Antibody Swaps Against Anaerobic Dehydrogenase: Problems and Solutions

The target is anaerobic dehydrogenase, possibly just one domain of it: MAEFTKVSKVLLESNGIYFIECPGCKTLHPLHVGQHHKVRWDFDGNLEKPTFSPSLMVNGGHSSQCHSFIRNGQIQFLSDCHHALAGQTVDLPEVEEL
The parent sequence is an antibody heavy chain (HC) and light chain (LC), each numbered straight through from its own first residue: VH: EVQLQESGPSLVKPSQTLSLTCSVTGDVDEYEVWSWIRKFPGNKLEYMGYINFKGKTYYHPSLKSRISITRDTSKNQYYLQLNSVTTEDTATYYCASELKMVWGAGTTVTVSS VL: DIVLTQSPATLSVTPGDSVSLSCRASQSLGFSLHWYQQKSHESPRLLIKYVFLRKSGIPSRFSGSGSGTDFTLSINSVETEDFGMYFCQQTGQYPETFGGGTKLEIK

Structure prediction before any mutation:
Amino acid sequence: MAEFTKVSKVLLESNGIYFIECPGCKTLHPLHVGQHHKVRWDFDGNLEKPTFSPSLMVNGGHSSQCHSFIRNGQIQFLSDCHHALAGQTVDLPEVEEL
Amino acid sequence: EVQLQESGPSLVKPSQTLSLTCSVTGDVDEYEVWSWIRKFPGNKLEYMGYINFKGKTYYHPSLKSRISITRDTSKNQYYLQLNSVTTEDTATYYCASELKMVWGAGTTVTVSS
Amino acid sequence: DIVLTQSPATLSVTPGDSVSLSCRASQSLGFSLHWYQQKSHESPRLLIKYVFLRKSGIPSRFSGSGSGTDFTLSINSVETEDFGMYFCQQTGQYPETFGGGTKLEIK
């Protein structure tokens, strides 16, 4: 349903969770920033060129592993990613309008 | 906008090499990833593989011994080679931009004596 | 490989009907599920990416939903231009795979 809000050109938000498009995995990655989550990221508040800390690991140890830093509106893929953009830094994709 | 156009022979004999070209025009991202997909008679789709902007490739395991994806970035052209074809390789072949999720119109290749 | 099973194989409707097309995955996909339309002799056209995000320029009568292994493309009030093939794609694991398609045809 329409529980998602586009909060910038590169960020979606739902229930206090931010989401980015991952151009390497071709999916959305969640980033929890709320104080009530045990696993959370520090967010610099820059909606247009976001930084989240620390790194993001999705599907660690699996064939679909994606490991990245999100800094100043870019996604920096580490070399241990299992996709076409491993080891590369690219701009966060602009999300489609809802 | 990006446009993709596949070209190559429409008829290839068994045991020969199928060679196709993807010509790309329009706004092409430096870090784009280009893939080949084919659609068999009966509408089954198969992802064949990709080449990224640094020339790294991925090939479907069932094709790995026969497939080669290459590029000429100065011409914005991406190439598919499939060796030792059989009639089971008869399909419509598409190239696609992975990041933009845009496909070409496809080119139909028949493998027959 | 992740298997995508689409149902029904053919869906016969009258313009103005509302329909739902199913795509079921052999394992959980998260947001890695996308929907395409393909008319005869045309490029596949992306309709919905990441389960629910409608591609710019796609009419609002198209919507996507689902989670886990069960996904749905909904067309509210089918128009004559909507007849054709619809297929889902997963990008959660290589090789990427596709559903077998649903043919939407005029009754």
The structures and outcomes below are computed by a structural model, not measured; they are likely, but remain unverified.

1. Problem: A design puts isoleucine in place of LC Ser32 and leucine in place of LC Glu96. How does it compare with the parent sequence?
Solution: It is far inferior by the score, and the parent sequence stays. In the parent, LC Ser32 hydrogen-bonds to target Thr27 through both backbone and side chain, and LC Glu96 forms a salt bridge with target Lys26. The model finds no reliable placement for the new design, so its contacts are unknown. A likely factor is that both replacements are nonpolar and cannot restore the lost side-chain bonds.

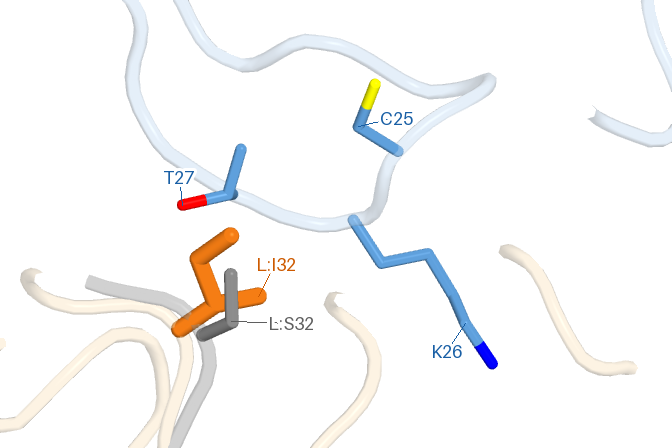
Isoleucine in place of LC Ser32, laid onto the parent's pose, with the old side chain gray, the new one orange and target Cys25, Lys26 and Thr27 blue. These views use one predicted model apiece and draw its polar contacts as dashes; the description keeps to bonds found in a majority of the models.

2. Problem: Three LC swaps come together: lysine in place of Phe31, arginine in place of Phe52 and threonine in place of Ser56. What happens to the score?
Solution: The design is far inferior, and none of the swaps is kept. LC Phe31 normally packs against target Phe4, Phe19 and Leu28, LC Phe52 against Phe4 and Leu28, while the backbone of LC Ser56 hydrogen-bonds to target Glu96. Again the modelled pose is too uncertain to read. Setting two positive charges against a greasy patch is a plausible cause.

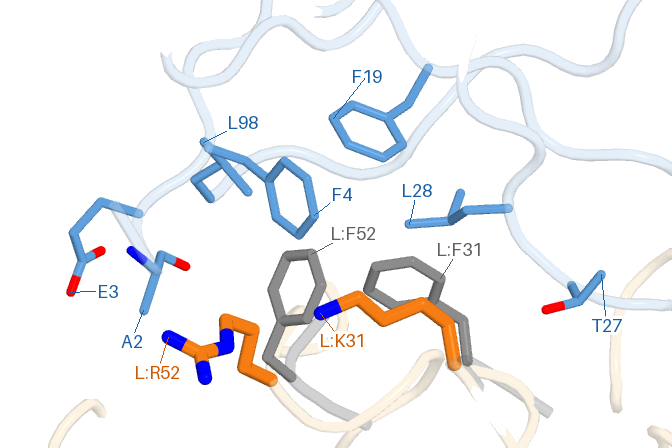
Lysine in place of LC Phe31 and arginine in place of LC Phe52, with target Ala2, Glu3, Phe4, Phe19, Thr27, Leu28 and Leu98.

3. Problem: Now leucine stands in place of LC Ser32, tyrosine in place of LC Phe52 and glycine in place of LC Gln93. Better or worse?
Solution: By the score, far inferior; the parent sequence is unchanged. The swaps touch the Ser32 bonds to target Thr27, the Phe52 packing on target Phe4 and Leu28, and a slight contact between LC Gln93 and target Ser63. No trustworthy pose shows what replaces them. Leucine's inability to hydrogen-bond through its side chain may contribute, but the three effects cannot be separated.

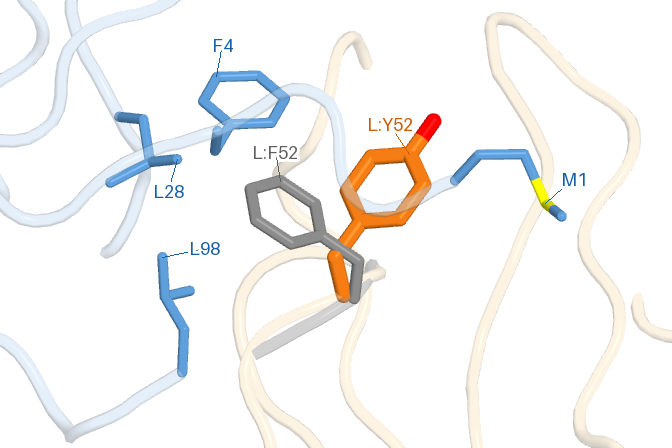
Tyrosine in place of LC Phe52, laid onto the parent's pose, with target Met1, Phe4, Leu28 and Leu98.

4. Problem: Each chain has a tyrosine at position 50. What follows from glycine in place of HC Tyr50 and proline in place of LC Tyr50?
Solution: A far inferior design, so both tyrosines remain. HC Tyr50 packs on target Ala84 and hydrogen-bonds to its backbone; glycine makes no steady contact. LC Tyr50 hydrogen-bonds to target Glu21 and packs on Glu21, Lys26, Thr27 and Leu28; proline keeps only the packing on Thr27 and Leu28. New contacts appear elsewhere, including a backbone hydrogen bond from LC Phe31 to Thr27, without rescuing the score. Lost side-chain size and polarity probably matter here.

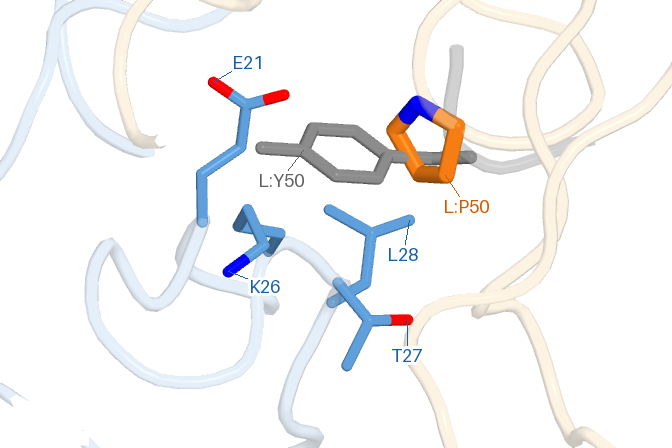
Proline in place of LC Tyr50, with target Glu21, Lys26, Thr27 and Leu28.

5. Problem: A design carries tryptophan in place of HC Met101 and arginine in place of LC Lys55. Does it beat the parent sequence?
Solution: It does: the design is superior by the score, and both swaps are carried forward into a new parent sequence. HC Met101 has no steady target contact, whereas the tryptophan packs on target Lys26. LC Arg55 keeps the salt bridge that Lys55 makes with target Glu96. Some packing disappears, from HC Leu99, LC Leu53 and LC Tyr94. The tryptophan's larger surface may account for the gain, though the pair is untested apart.

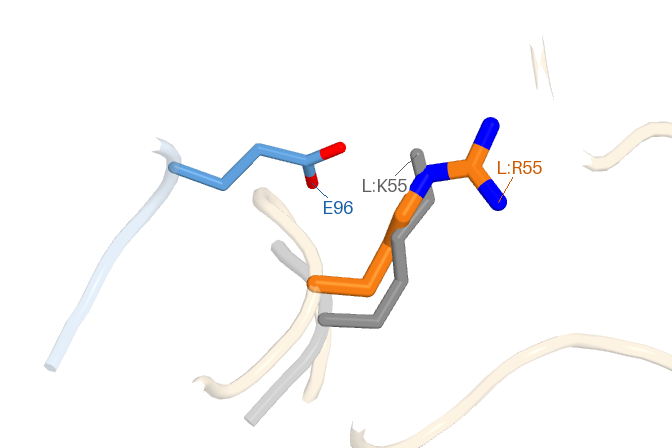
Arginine in place of LC Lys55, with target Glu96.

6. Problem: From this new parent, proline replaces HC Asn52, leucine comes in place of LC Phe31 and tyrosine in place of LC Phe52. Which way does the score move?
Solution: Down: the design is inferior, and the parent sequence stands. HC Pro52 packs on target Ala84 but loses the asparagine's hydrogen bond to that residue's backbone. LC Leu31 holds target Leu28 but gives up Phe4 and Phe19. LC Tyr52 keeps Phe4 and adds Ala2, yet loses Leu28 and Leu98. Reduced aromatic and nonpolar packing is a reasonable explanation, with no one swap identified as the cause.

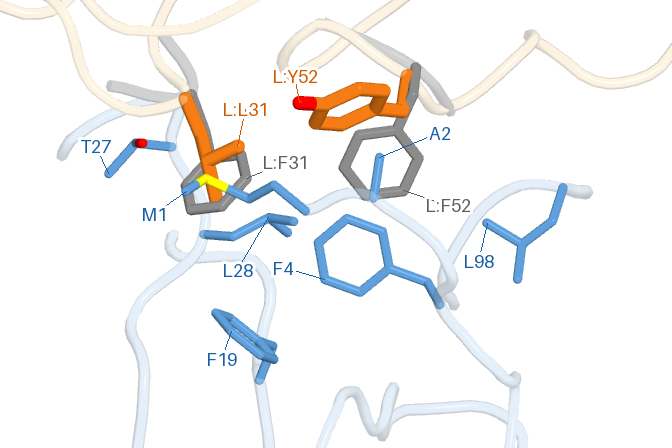
Leucine in place of LC Phe31 and tyrosine in place of LC Phe52, with target Met1, Ala2, Phe4, Phe19, Thr27, Leu28 and Leu98.

7. Problem: Histidine goes in place of LC Arg55 and glutamine in place of LC Gly92. What is the result?
Solution: The score puts this design far below the parent sequence, so neither swap is adopted. LC His55 still hydrogen-bonds to and packs on target Glu96, but the arginine's salt bridge is gone. LC Gln92 only grazes target Asn59 and Ser64, little more than the glycine's slight touch on Ser64. Histidine is a less dependable positive charge than arginine, which may hurt, but these modest changes do not fully explain so large a drop.

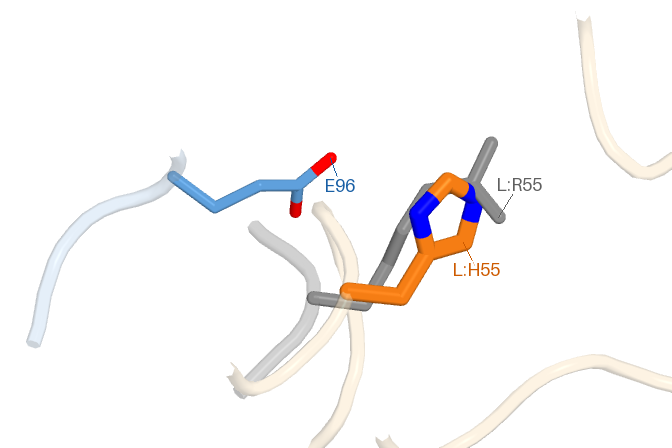
Histidine in place of LC Arg55, with target Glu96.

8. Problem: What does a design gain or lose with tyrosine in place of HC Leu99 and leucine in place of LC Phe31?
Solution: Overall it loses heavily, being far inferior by the score; the parent sequence is retained. HC Leu99 makes only slight contact with target Pro23 and Leu85, while the tyrosine packs on Pro23 and Pro93 and hydrogen-bonds to the backbone of Asp91. LC Leu31, however, keeps Leu28 and drops Phe4 and Phe19. The smaller, non-aromatic side chain at LC 31 is a candidate cause, but the contacts alone do not settle it.

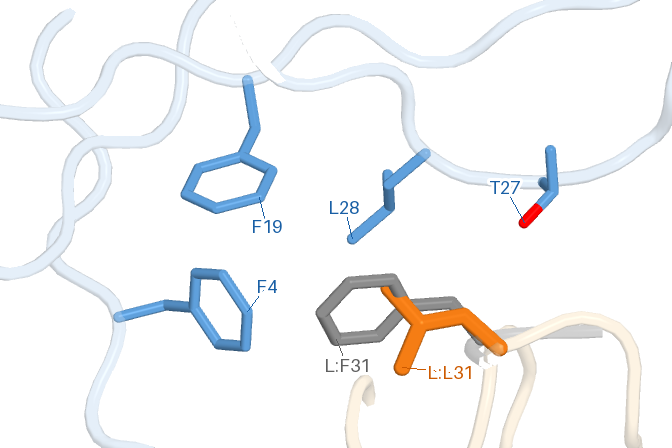
Leucine in place of LC Phe31, with target Phe4, Phe19, Thr27 and Leu28.

9. Problem: Aspartate is placed twice, in place of HC Trp101 and in place of LC Tyr50. How does the design fare?
Solution: Far inferior once more, and the parent sequence continues. HC Asp101 loses the tryptophan's packing on target Lys26 and finds no steady contact. LC Asp50 hydrogen-bonds to target Thr27 and still packs on Thr27 and Leu28, but it sits close to Glu21. Elsewhere, LC Lys49 loses its salt bridge with Glu96. Repulsion between the like charges of LC Asp50 and target Glu21 is a likely penalty.

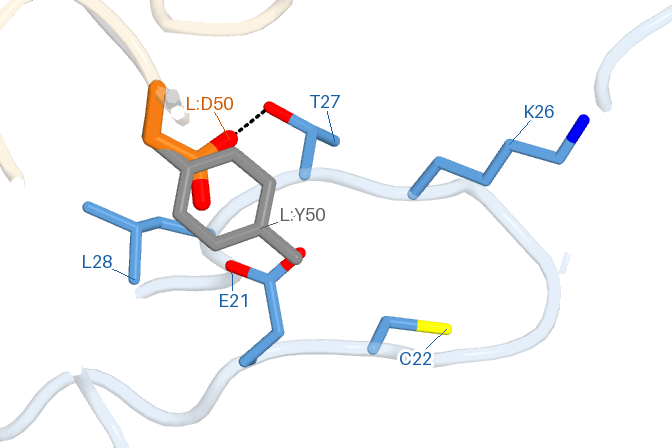
Aspartate in place of LC Tyr50, with target Glu21, Cys22, Lys26, Thr27 and Leu28.

10. Problem: Three nonpolar side chains arrive: leucine in place of HC Val33, isoleucine in place of HC Leu99 and methionine in place of LC Ser32. Is the design an improvement?
Solution: No, it is far inferior by the score, and nothing is carried over. In the parent, HC Val33 packs on target Ala84, HC Leu99 makes slight contact with Pro23 and Leu85, and the LC Ser32 side chain hydrogen-bonds to Thr27. The model gives no dependable pose for the replacements. Methionine's poor hydrogen-bonding ability may be part of the problem.

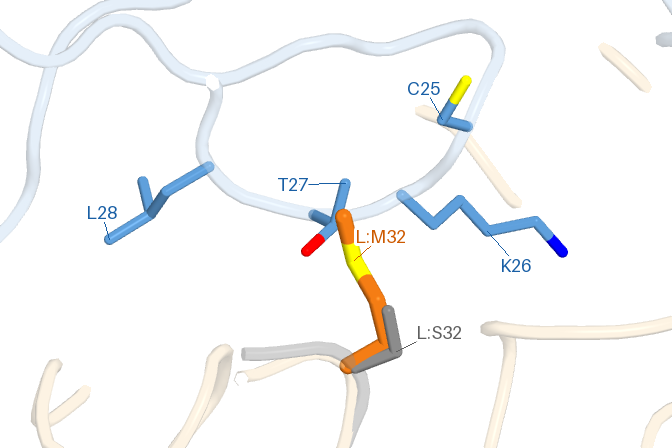
Methionine in place of LC Ser32, laid onto the parent's pose, with target Cys25, Lys26, Thr27 and Leu28.

11. Problem: Consider tryptophan in place of HC Tyr31, serine in place of HC Glu98 and isoleucine in place of LC Tyr50. Where does this design land?
Solution: Level with the parent sequence by the score, so the parent is kept. HC Trp31 holds target Val90 and adds Gln88. HC Ser98 exchanges a salt bridge with Lys26 for a hydrogen bond. LC Ile50 preserves the packing on Glu21, Lys26, Thr27 and Leu28 but loses the tyrosine's hydrogen bond to Glu21. Gains and losses may simply offset, with isoleucine's nonpolar bulk preserving much of the contact.

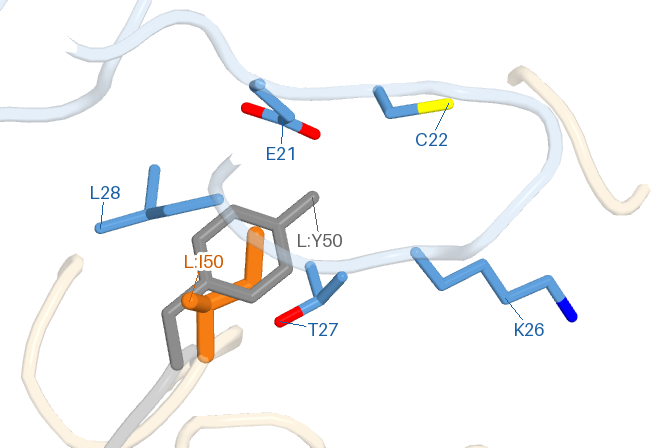
Isoleucine in place of LC Tyr50, with target Glu21, Cys22, Lys26, Thr27 and Leu28.

12. Problem: Next come proline in place of HC Phe53, isoleucine in place of LC Val51 and arginine in place of LC Gly92. Does the parent sequence hold?
Solution: It is replaced: this design is superior by the score, and all three swaps are carried forward. HC Pro53 only brushes target Gln88, on which the phenylalanine packs. LC 51 has no steady target contact before or after. LC Arg92 hydrogen-bonds to target Ser64, where glycine has just a slight touch. The arginine's long polar side chain offers the clearest reason, though the swaps are not tested separately.

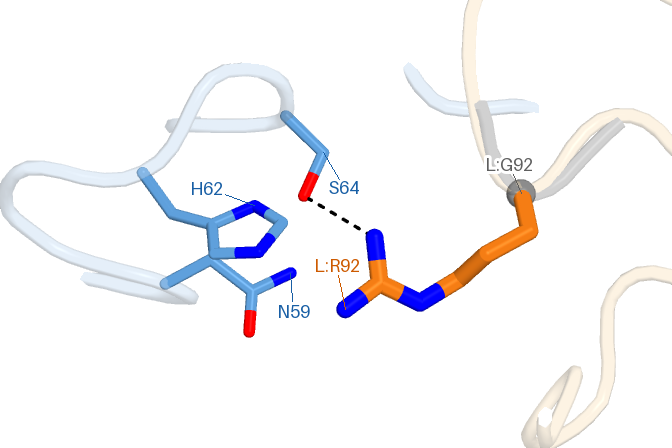
Arginine in place of LC Gly92, with target Asn59, His62 and Ser64.

13. Problem: Methionine in place of LC Phe31, lysine in place of LC Arg92 and phenylalanine in place of LC Tyr94 make up this design. What does the score say?
Solution: It ranks the design far inferior, leaving the parent sequence as it is. LC Met31 packs on target Leu28 but not on Phe4 or Phe19. LC Lys92 loses the hydrogen bond to Ser64, and LC Phe94 loses slight contacts with His82, His83 and Ala84. HC Tyr50 also loses its hydrogen bond to the backbone of Ala84. Loss of the aromatic ring at LC 31 probably contributes.

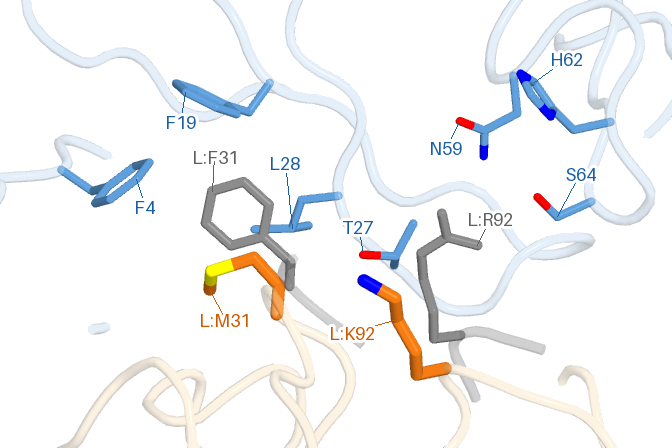
Methionine in place of LC Phe31 and lysine in place of LC Arg92, with target Phe4, Phe19, Thr27, Leu28, Asn59, His62 and Ser64.

14. Problem: Leucine comes in place of HC Pro53, serine in place of LC Tyr50 and tyrosine in place of LC Leu53. Can the new contacts pay for the old?
Solution: Apparently not, as the design is far inferior and the parent sequence persists. LC Tyr53 adds packing on target Phe4, Leu28 and Glu96, keeps Leu12 and Leu98, and loses Val95. LC Ser50 retains only Leu28, forfeiting the tyrosine's hydrogen bond to Glu21 and its other packing. HC Leu53 has no steady contact. Serine's small size is the likeliest weakness.

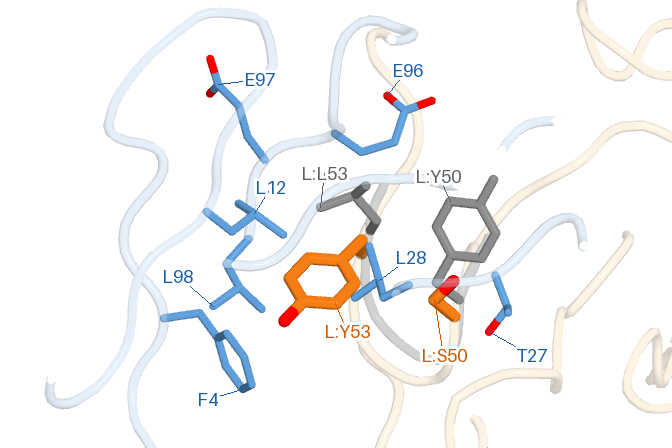
Serine in place of LC Tyr50 and tyrosine in place of LC Leu53, with target Phe4, Leu12, Thr27, Leu28, Glu96, Glu97 and Leu98.

15. Problem: Leucine is put in place of LC Arg54 and asparagine in place of LC Tyr94. How does this compare?
Solution: The design is inferior by the score, and the parent sequence remains. LC Leu54 keeps the backbone-to-backbone hydrogen bond with target Glu97 but loses the arginine side chain's hydrogen bond to the backbone of Leu98. LC Asn94 loses the tyrosine's slight contacts with His82, His83 and Ala84. Leucine's nonpolar side chain cannot replace the arginine's bond, which may explain part of the decline.

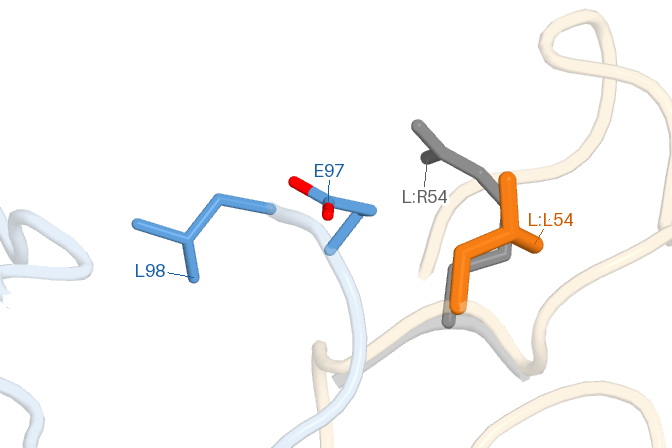
Leucine in place of LC Arg54, with target Glu97 and Leu98.

The overall best is therefore the design from problem 12, far superior to the starting sequence by the score. It carries HC Trp101, HC Pro53, LC Arg55, LC Ile51 and LC Arg92: VH: EVQLQESGPSLVKPSQTLSLTCSVTGDVDEYEVWSWIRKFPGNKLEYMGYINPKGKTYYHPSLKSRISITRDTSKNQYYLQLNSVTTEDTATYYCASELKWVWGAGTTVTVSS VL: DIVLTQSPATLSVTPGDSVSLSCRASQSLGFSLHWYQQKSHESPRLLIKYIFLRRSGIPSRFSGSGSGTDFTLSINSVETEDFGMYFCQQTRQYPETFGGGTKLEIK

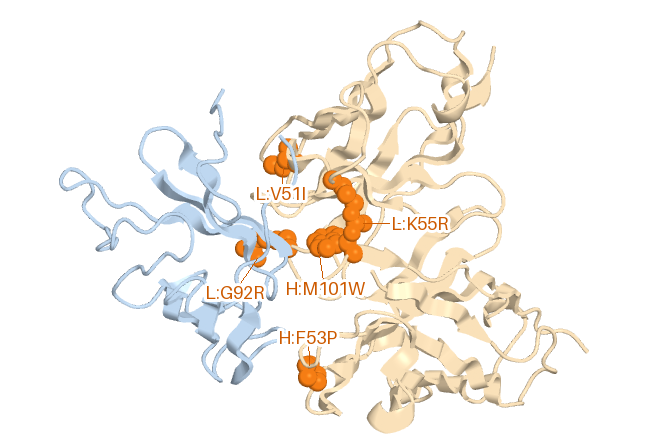
The whole final complex, with the target pale blue, the binder pale orange and the side chains that differ from the start shown as orange spheres.

What does this target want from a binder? Every design combines at least two swaps, so these lessons are what the predictions favor, not proven effects of single residues.

The light chain carries much of the interface. Against target Phe4, Phe19 and Leu28, the predictions favor phenylalanine at LC 31 and LC 52; leucine, methionine or lysine at 31, and tyrosine or arginine at 52, appear only in inferior designs. LC 32 favors a small polar serine beside Thr27, since every nonpolar replacement comes in a far inferior design. LC 50 favors tyrosine, which combines packing with a hydrogen bond to Glu21. Isoleucine may be tolerated, but proline, serine and acidic aspartate are best avoided.

Charge should complement the target. Positive side chains at LC 49 and LC 55 suit Glu96, and a negative one at LC 96 suits Lys26. HC Glu98 also pairs with Lys26, though serine there occurs in a level design. Arginine looks useful at LC 54 and LC 92, where it hydrogen-bonds to the target.

On the heavy chain, Tyr50 and Asn52 hold Ala84 with packing and hydrogen bonds to its backbone, while a broad aromatic at 101 covers Lys26. Glycine at 50, proline at 52 and aspartate at 101 are poor bets. At HC 53, proline sits in the best design despite little contact, a reminder that contacts do not explain every score.